The target is an ArsR/SmtB family transcription factor from Actinomycetes.

Target sequence: MRRKHEHPDLADVQLTDVTAALSDPIRVGLMRVLADGVERGWSALQVPVGKSTQSHHLAVLRAAGLIRTREEGTRCYVVTRSAEVERRFPALLRSVLAAAGRDDVGADVWIKETAPRAG

Starting nanobody, numbered sequentially along the chain: QVQLVESGGGLVQAGGSLRLSCAASGFTISRVLMYWYRQAPGKEREWVAAIYPRGSSKEYADSVKGRFTISRDNAKNTVYLQMNSLKPEDTAVYYCYVFINREYWGQGTQVTVSA

All structures and binding effects here are computed estimates, untested by experiment.

According to the prediction, R54V and F99Y together make the starting binder better at holding the target. Binder Arg54 only grazes target Glu39, and valine makes no lasting contact. In CDR3, Tyr99 keeps phenylalanine's contacts with target Ala35 and Leu97 and adds hydrogen bonds to Arg32 and the Leu97 backbone. The new hydroxyl is a likely contributor, though its effect is not isolated. This design becomes the current lead.

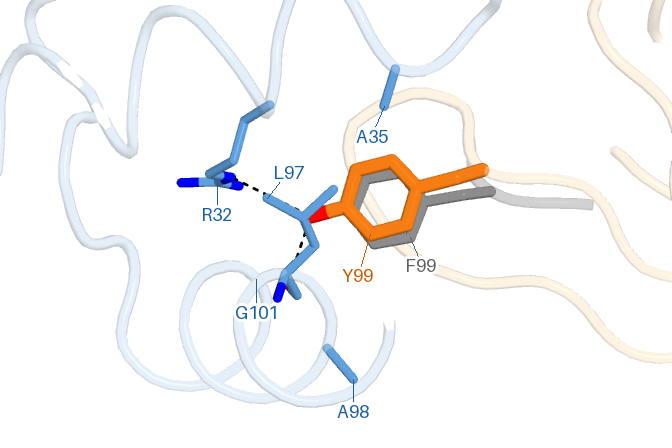
F99Y beside target Arg32, Ala35 and Leu97, with the old side chain gray, the new one orange and target residues blue. These views use one predicted model apiece and draw its polar contacts as dashes; only those that persist from model to model count as bonds in the text.

In the presence of L33H and E59R, predicted binding appears greatly diminished. The binder has no reliable placement. In the current lead, CDR1 Leu33 shares a backbone hydrogen bond with target Asp36, and CDR2 Glu59 rests against target Ala83 and Glu84. An arginine there could be repelled by nearby target Arg87, but either mutation may be responsible.

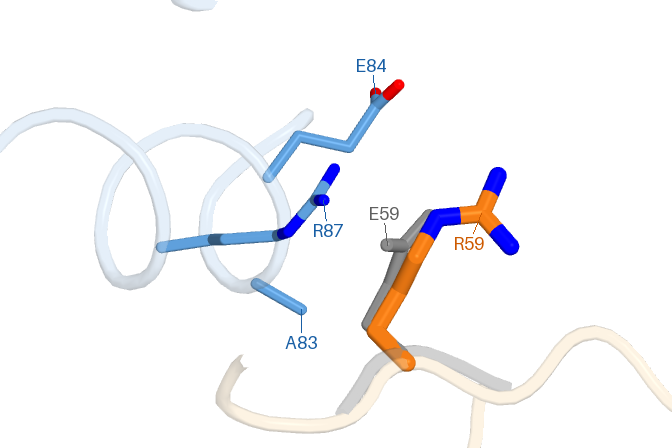
E59R, overlaid on the earlier pose, near target Ala83, Glu84 and Arg87.

With Y52I and Y99W in place, the modeled binder plausibly binds the target worse. In CDR2, Tyr52 hydrogen bonds to the target backbone at Thr80, Ser82 and Ala83, whereas isoleucine only touches Ala83. Binder Trp99 trades tyrosine's hydrogen bonds for one to the target Arg32 backbone and reaches Ala98. Both sites lose polar contacts, so the cause is ambiguous.

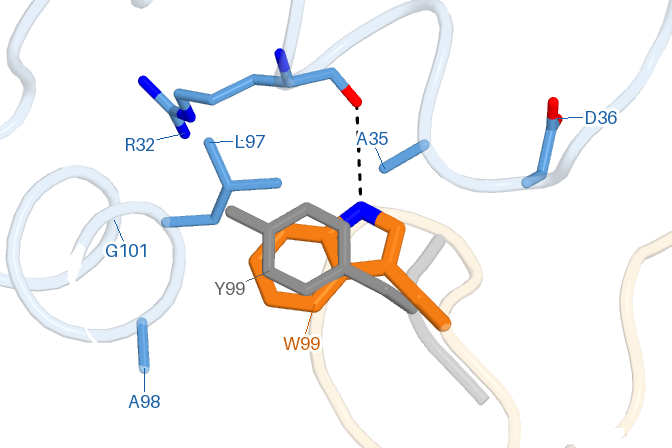
Y99W among target Arg32, Ala35, Leu97 and Ala98.

The prediction has Y52L and N101S weakening the binder's hold. Binder Ser101 preserves asparagine's backbone hydrogen bond to target Arg32, but Leu52 loses all of tyrosine's hydrogen bonds and only brushes target Ala83. An aliphatic side chain has no polar group to offer this stretch of backbone, which probably explains the loss.

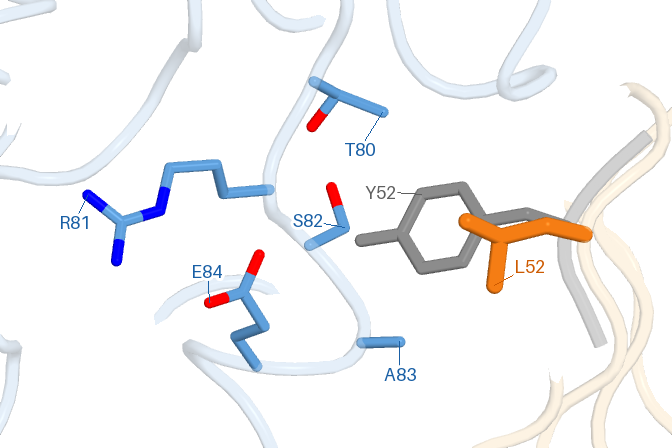
Y52L beside target Thr80 through Glu84.

With P53A and Y99W, predicted binding appears enhanced. Binder Ala53 gives up proline's contact with target Gly37, and neighboring Tyr52 shifts its backbone partners from target Thr80 and Ser82 to Arg81 and Glu84, keeping Ala83. Removing proline may let the loop settle differently. Trp99 again bonds to the target Arg32 backbone and covers Ala35, Leu97 and Ala98, suggesting that Y52I was the earlier liability. This design becomes the current lead.

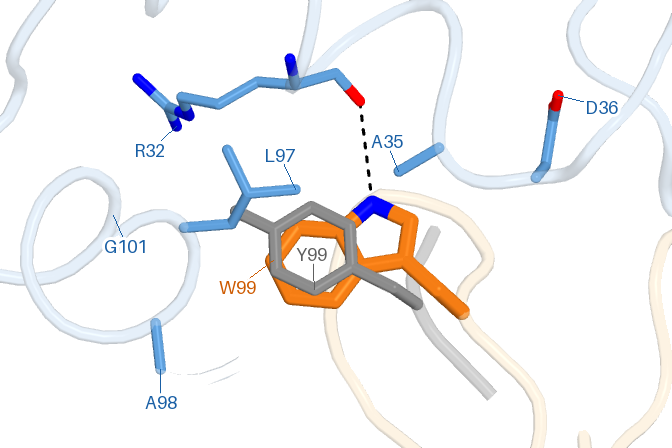
Y99W near target Arg32, Ala35, Leu97 and Ala98.

Carrying L33W and I100T, the binder is expected to bind far worse. No dependable pose emerges. Binder Ile100 only skims the target, while Leu33 bonds to the target Asp36 backbone and touches Ala83. Tryptophan may be too bulky for that more closely engaged position.

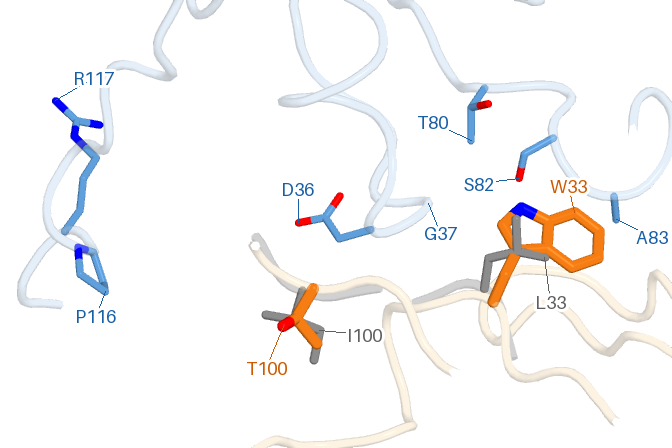
L33W and I100T near target Asp36, Ala83, Pro116 and Arg117.

According to the prediction, V32Y and Y52E leave the binder no better or worse at holding the target. In CDR1, Tyr32 keeps valine's contact with target Asp36 and exchanges Pro116 for Val38. Binder Glu52 loses tyrosine's hydrogen bonds and sits near the like charge of target Glu84, but forms a salt bridge with Arg68. Gains and losses may cancel, and the current lead stays.

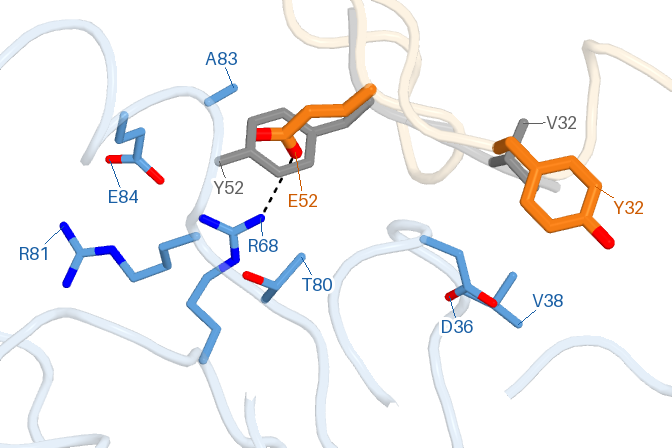
Y52E and V32Y with target Asp36, Val38, Arg68 and Glu84.

In the presence of S30R and S56G, predicted binding appears unaffected. Neither binder position keeps a contact with the target before or after, and the mutations are not retained.

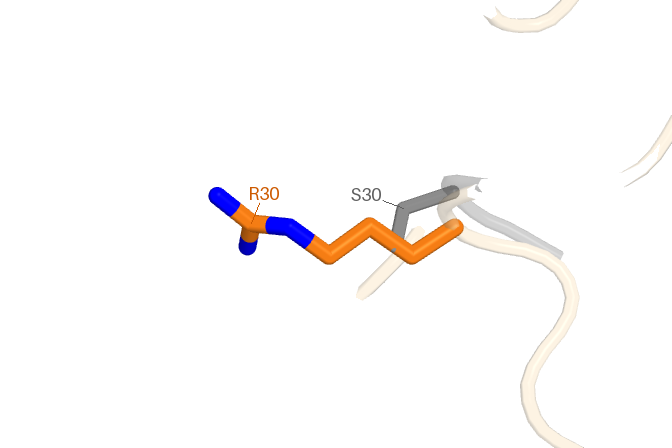
S30R, with no target residue close enough to draw.

With Y52A and Y104Q in place, the modeled binder plausibly binds worse. Binder position 104 stays clear of the target, while Ala52 forfeits tyrosine's whole network with target Arg81, Ala83 and Glu84. That is the likely cost, and a new salt bridge from binder Glu103 to target Arg94 does not make up for it.

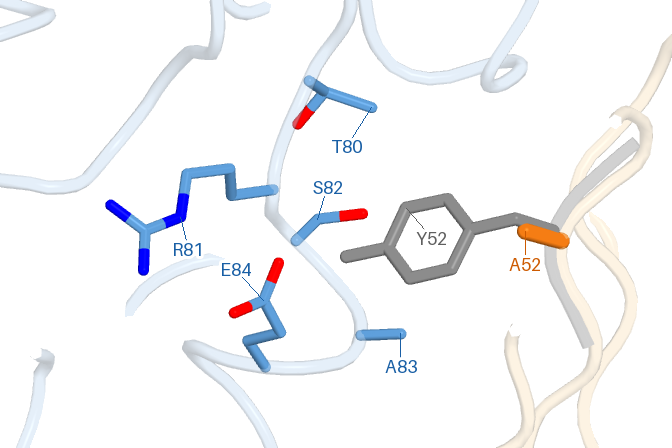
Y52A beside target Thr80 through Glu84.

The prediction makes the binder with Y52F and E59T far worse at holding the target. Its position becomes uncertain. Phenylalanine lacks the hydroxyl of binder Tyr52, and threonine lacks the reach and charge of binder Glu59. Both original residues meet target Ala83 and Glu84, so the pair may undermine one shared patch.

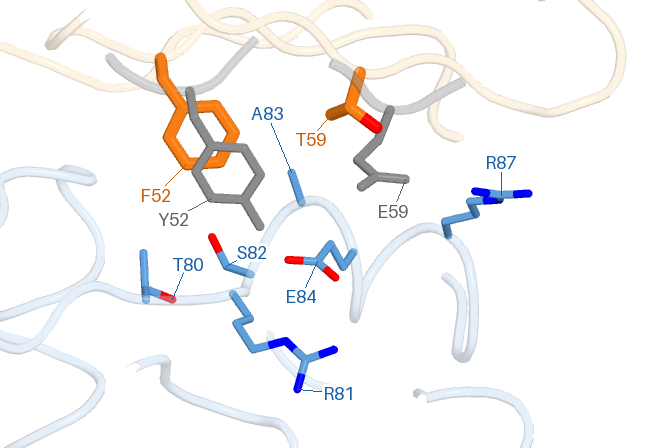
Y52F and E59T near target Arg81, Ala83, Glu84 and Arg87.

With F27V and R31T, computed binding appears unchanged. Binder Val27 loses phenylalanine's faint contact with target Arg117, and Thr31, like arginine, only skims the target loop around Gly37. These CDR1 side chains seem peripheral, and the current lead stays.

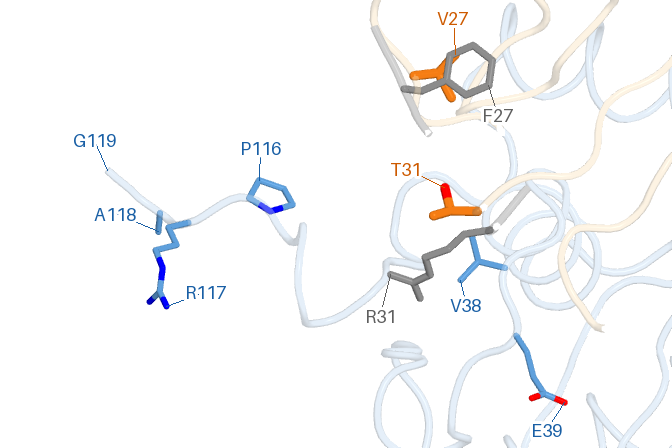
R31T and F27V near target Val38, Glu39 and Arg117.

With L33K and Y52V in place, the binder is expected to bind far worse. It again has no trustworthy pose. Lysine puts a charge where binder Leu33 meets nonpolar target Ala83, and valine cannot supply the side-chain hydrogen bonds of binder Tyr52. Either could be damaging.

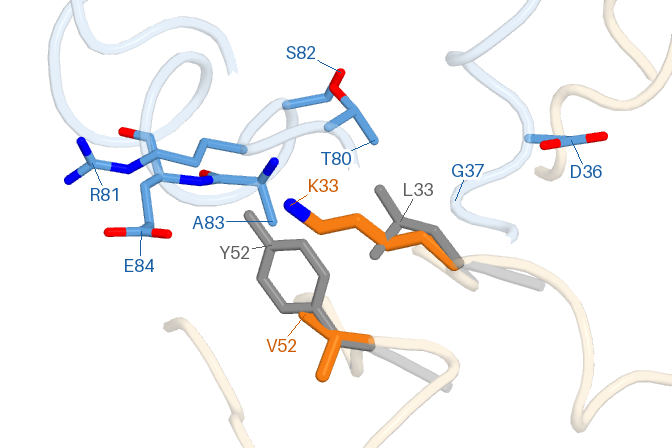
L33K and Y52V, overlaid on the earlier pose, near target Asp36, Arg81 and Ala83.

According to the prediction, Y35Q and W99I loosen the binder's hold. Binder Gln35 loses tyrosine's contact with target Ala83. Of tryptophan's partners, Ile99 keeps only target Ala35, dropping Leu97, Ala98 and the Arg32 hydrogen bond. The smaller side chains probably leave too much surface uncovered.

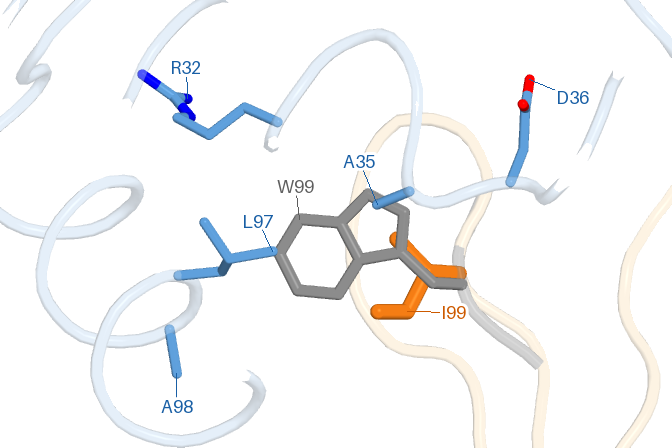
W99I among target Arg32, Ala35, Leu97 and Ala98.

In the presence of G26L and Y52N, predicted binding appears sharply diminished. Binder Leu26 loses glycine's slight contact with the target's tail. Asn52 is polar but perhaps too short, as it retains none of tyrosine's contacts, and binder Tyr35 also leaves target Ala83. Replacing glycine could strain CDR1 as well.

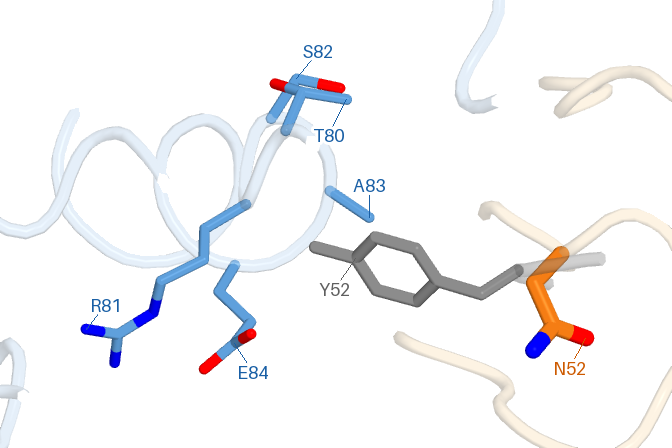
Y52N beside target Thr80 through Glu84.

With L33M and A50V in place, the modeled binder plausibly binds far worse. Binder Met33 keeps the backbone bond to target Asp36 but moves from Ala83 toward Gly37. Binder Val50 presses against Ala83, which alanine only grazes, while Tyr35 loses that contact and Tyr52 loses target Arg81. Crowding may displace the tyrosines, although the contacts do not fully explain so large a drop.

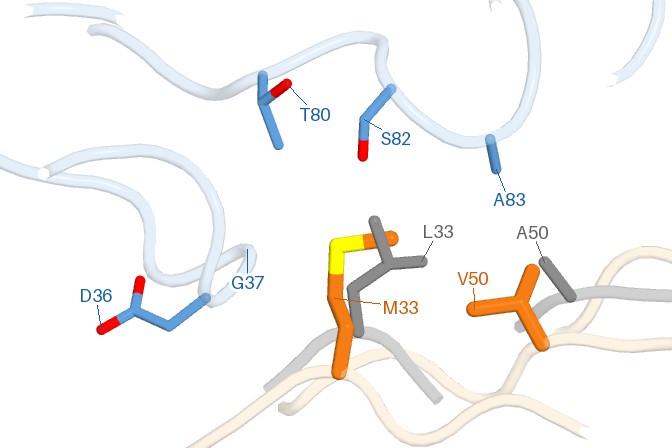
L33M and A50V near target Asp36, Gly37 and Ala83.

The prediction has I29V and V32Y improving the binder's hold. Binder position 29 stays out of contact, while Tyr32 again lies against target Asp36 and Val38, giving up valine's contact with Pro116. The ring may cover this loop better, a benefit Y52E could have masked earlier, but an indirect effect of Val29 remains possible. This design becomes the current lead.

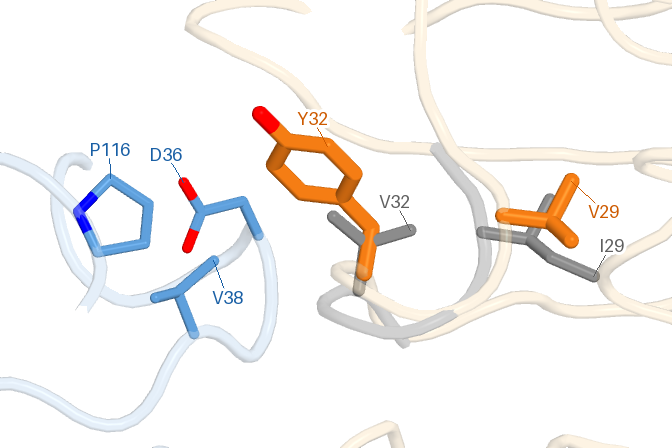
V32Y and I29V near target Asp36, Val38 and Pro116.

With Y97E and W99F, predicted binding appears diminished. Binder Glu97 replaces tyrosine's packing against target Arg94 with a salt bridge, while framework Trp105 loses Arg94 and Tyr37 loses target Glu86. Phe99 keeps only target Ala35, shedding tryptophan's hydrogen bond and wider coverage. Charge pairing seems not to repay the combined loss of aromatic contact.

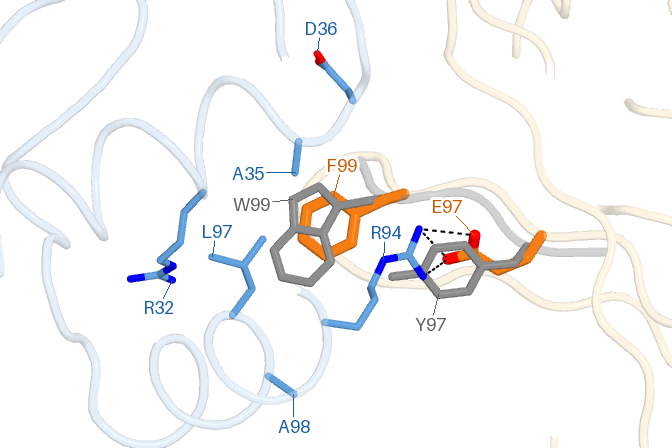
W99F and Y97E with target Arg32, Ala35, Arg94 and Leu97.

With V54L and E59Q in place, the binder is expected to bind worse. Binder Leu54 only brushes target Glu39, which valine contacts in the current lead. Gln59 still touches target Ala83 and Glu84 but loses the salt bridge to Arg87. That bridge may outweigh the repulsion from Glu84, though the mutations are not separated.

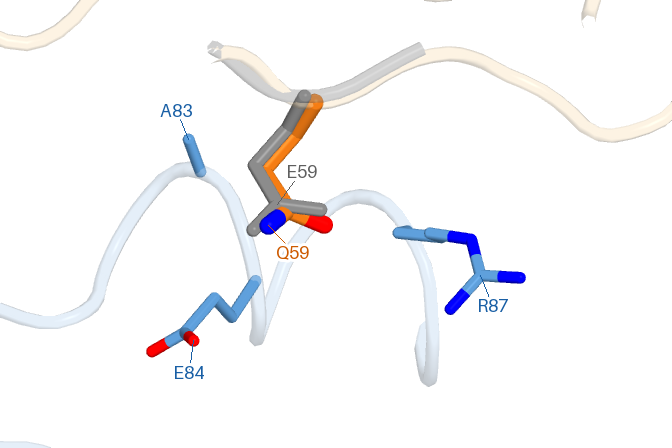
E59Q beside target Ala83, Glu84 and Arg87.

The best design carries I29V, V32Y, P53A, R54V and F99W. It is predicted to bind far better than the start, with a confidently modeled interface.

Final sequence: QVQLVESGGGLVQAGGSLRLSCAASGFTVSRYLMYWYRQAPGKEREWVAAIYAVGSSKEYADSVKGRFTISRDNAKNTVYLQMNSLKPEDTAVYYCYVWINREYWGQGTQVTVSA

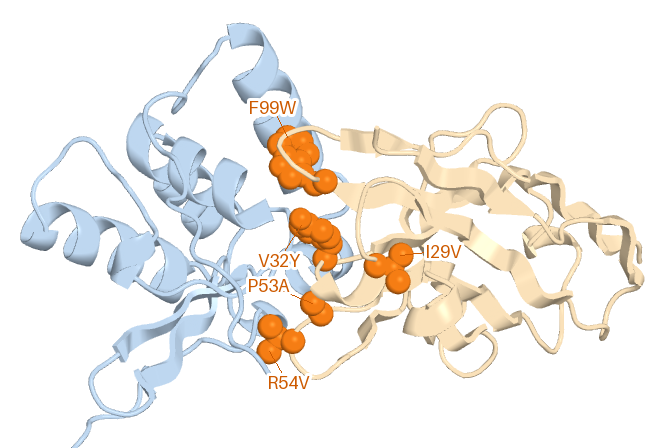
The final complex, with the target pale blue, the binder pale orange and side chains that differ from the start as orange spheres.

The predictions favor a binder rich in aromatic contacts, with the caveat that every mutation was assessed in a pair. Position 99 suits a large ring that can hydrogen bond, tryptophan or tyrosine, across target Arg32, Ala35 and Leu97. Position 52 suits tyrosine, which reaches the target backbone from Arg81 to Glu84. Only glutamate, alongside V32Y, replaces it without a predicted loss. Binder Tyr32 covers target Asp36 and Val38, Tyr35 meets Ala83, and Glu59 pairs with Arg87. Binder Tyr37, Trp47, Tyr97 and Trp105 line the target helix bearing Glu86, Arg87 and Arg94.

The models also favor keeping binder Leu33, since every design that replaces it fares far worse, along with alanine at 50 and 53 and valine at 54. They argue against added bulk near target Ala83, smaller side chains at binder 35 and 99, and removing the negative charge at 59. Binder positions 27, 30, 31 and 56 appear tolerant of the substitutions tried.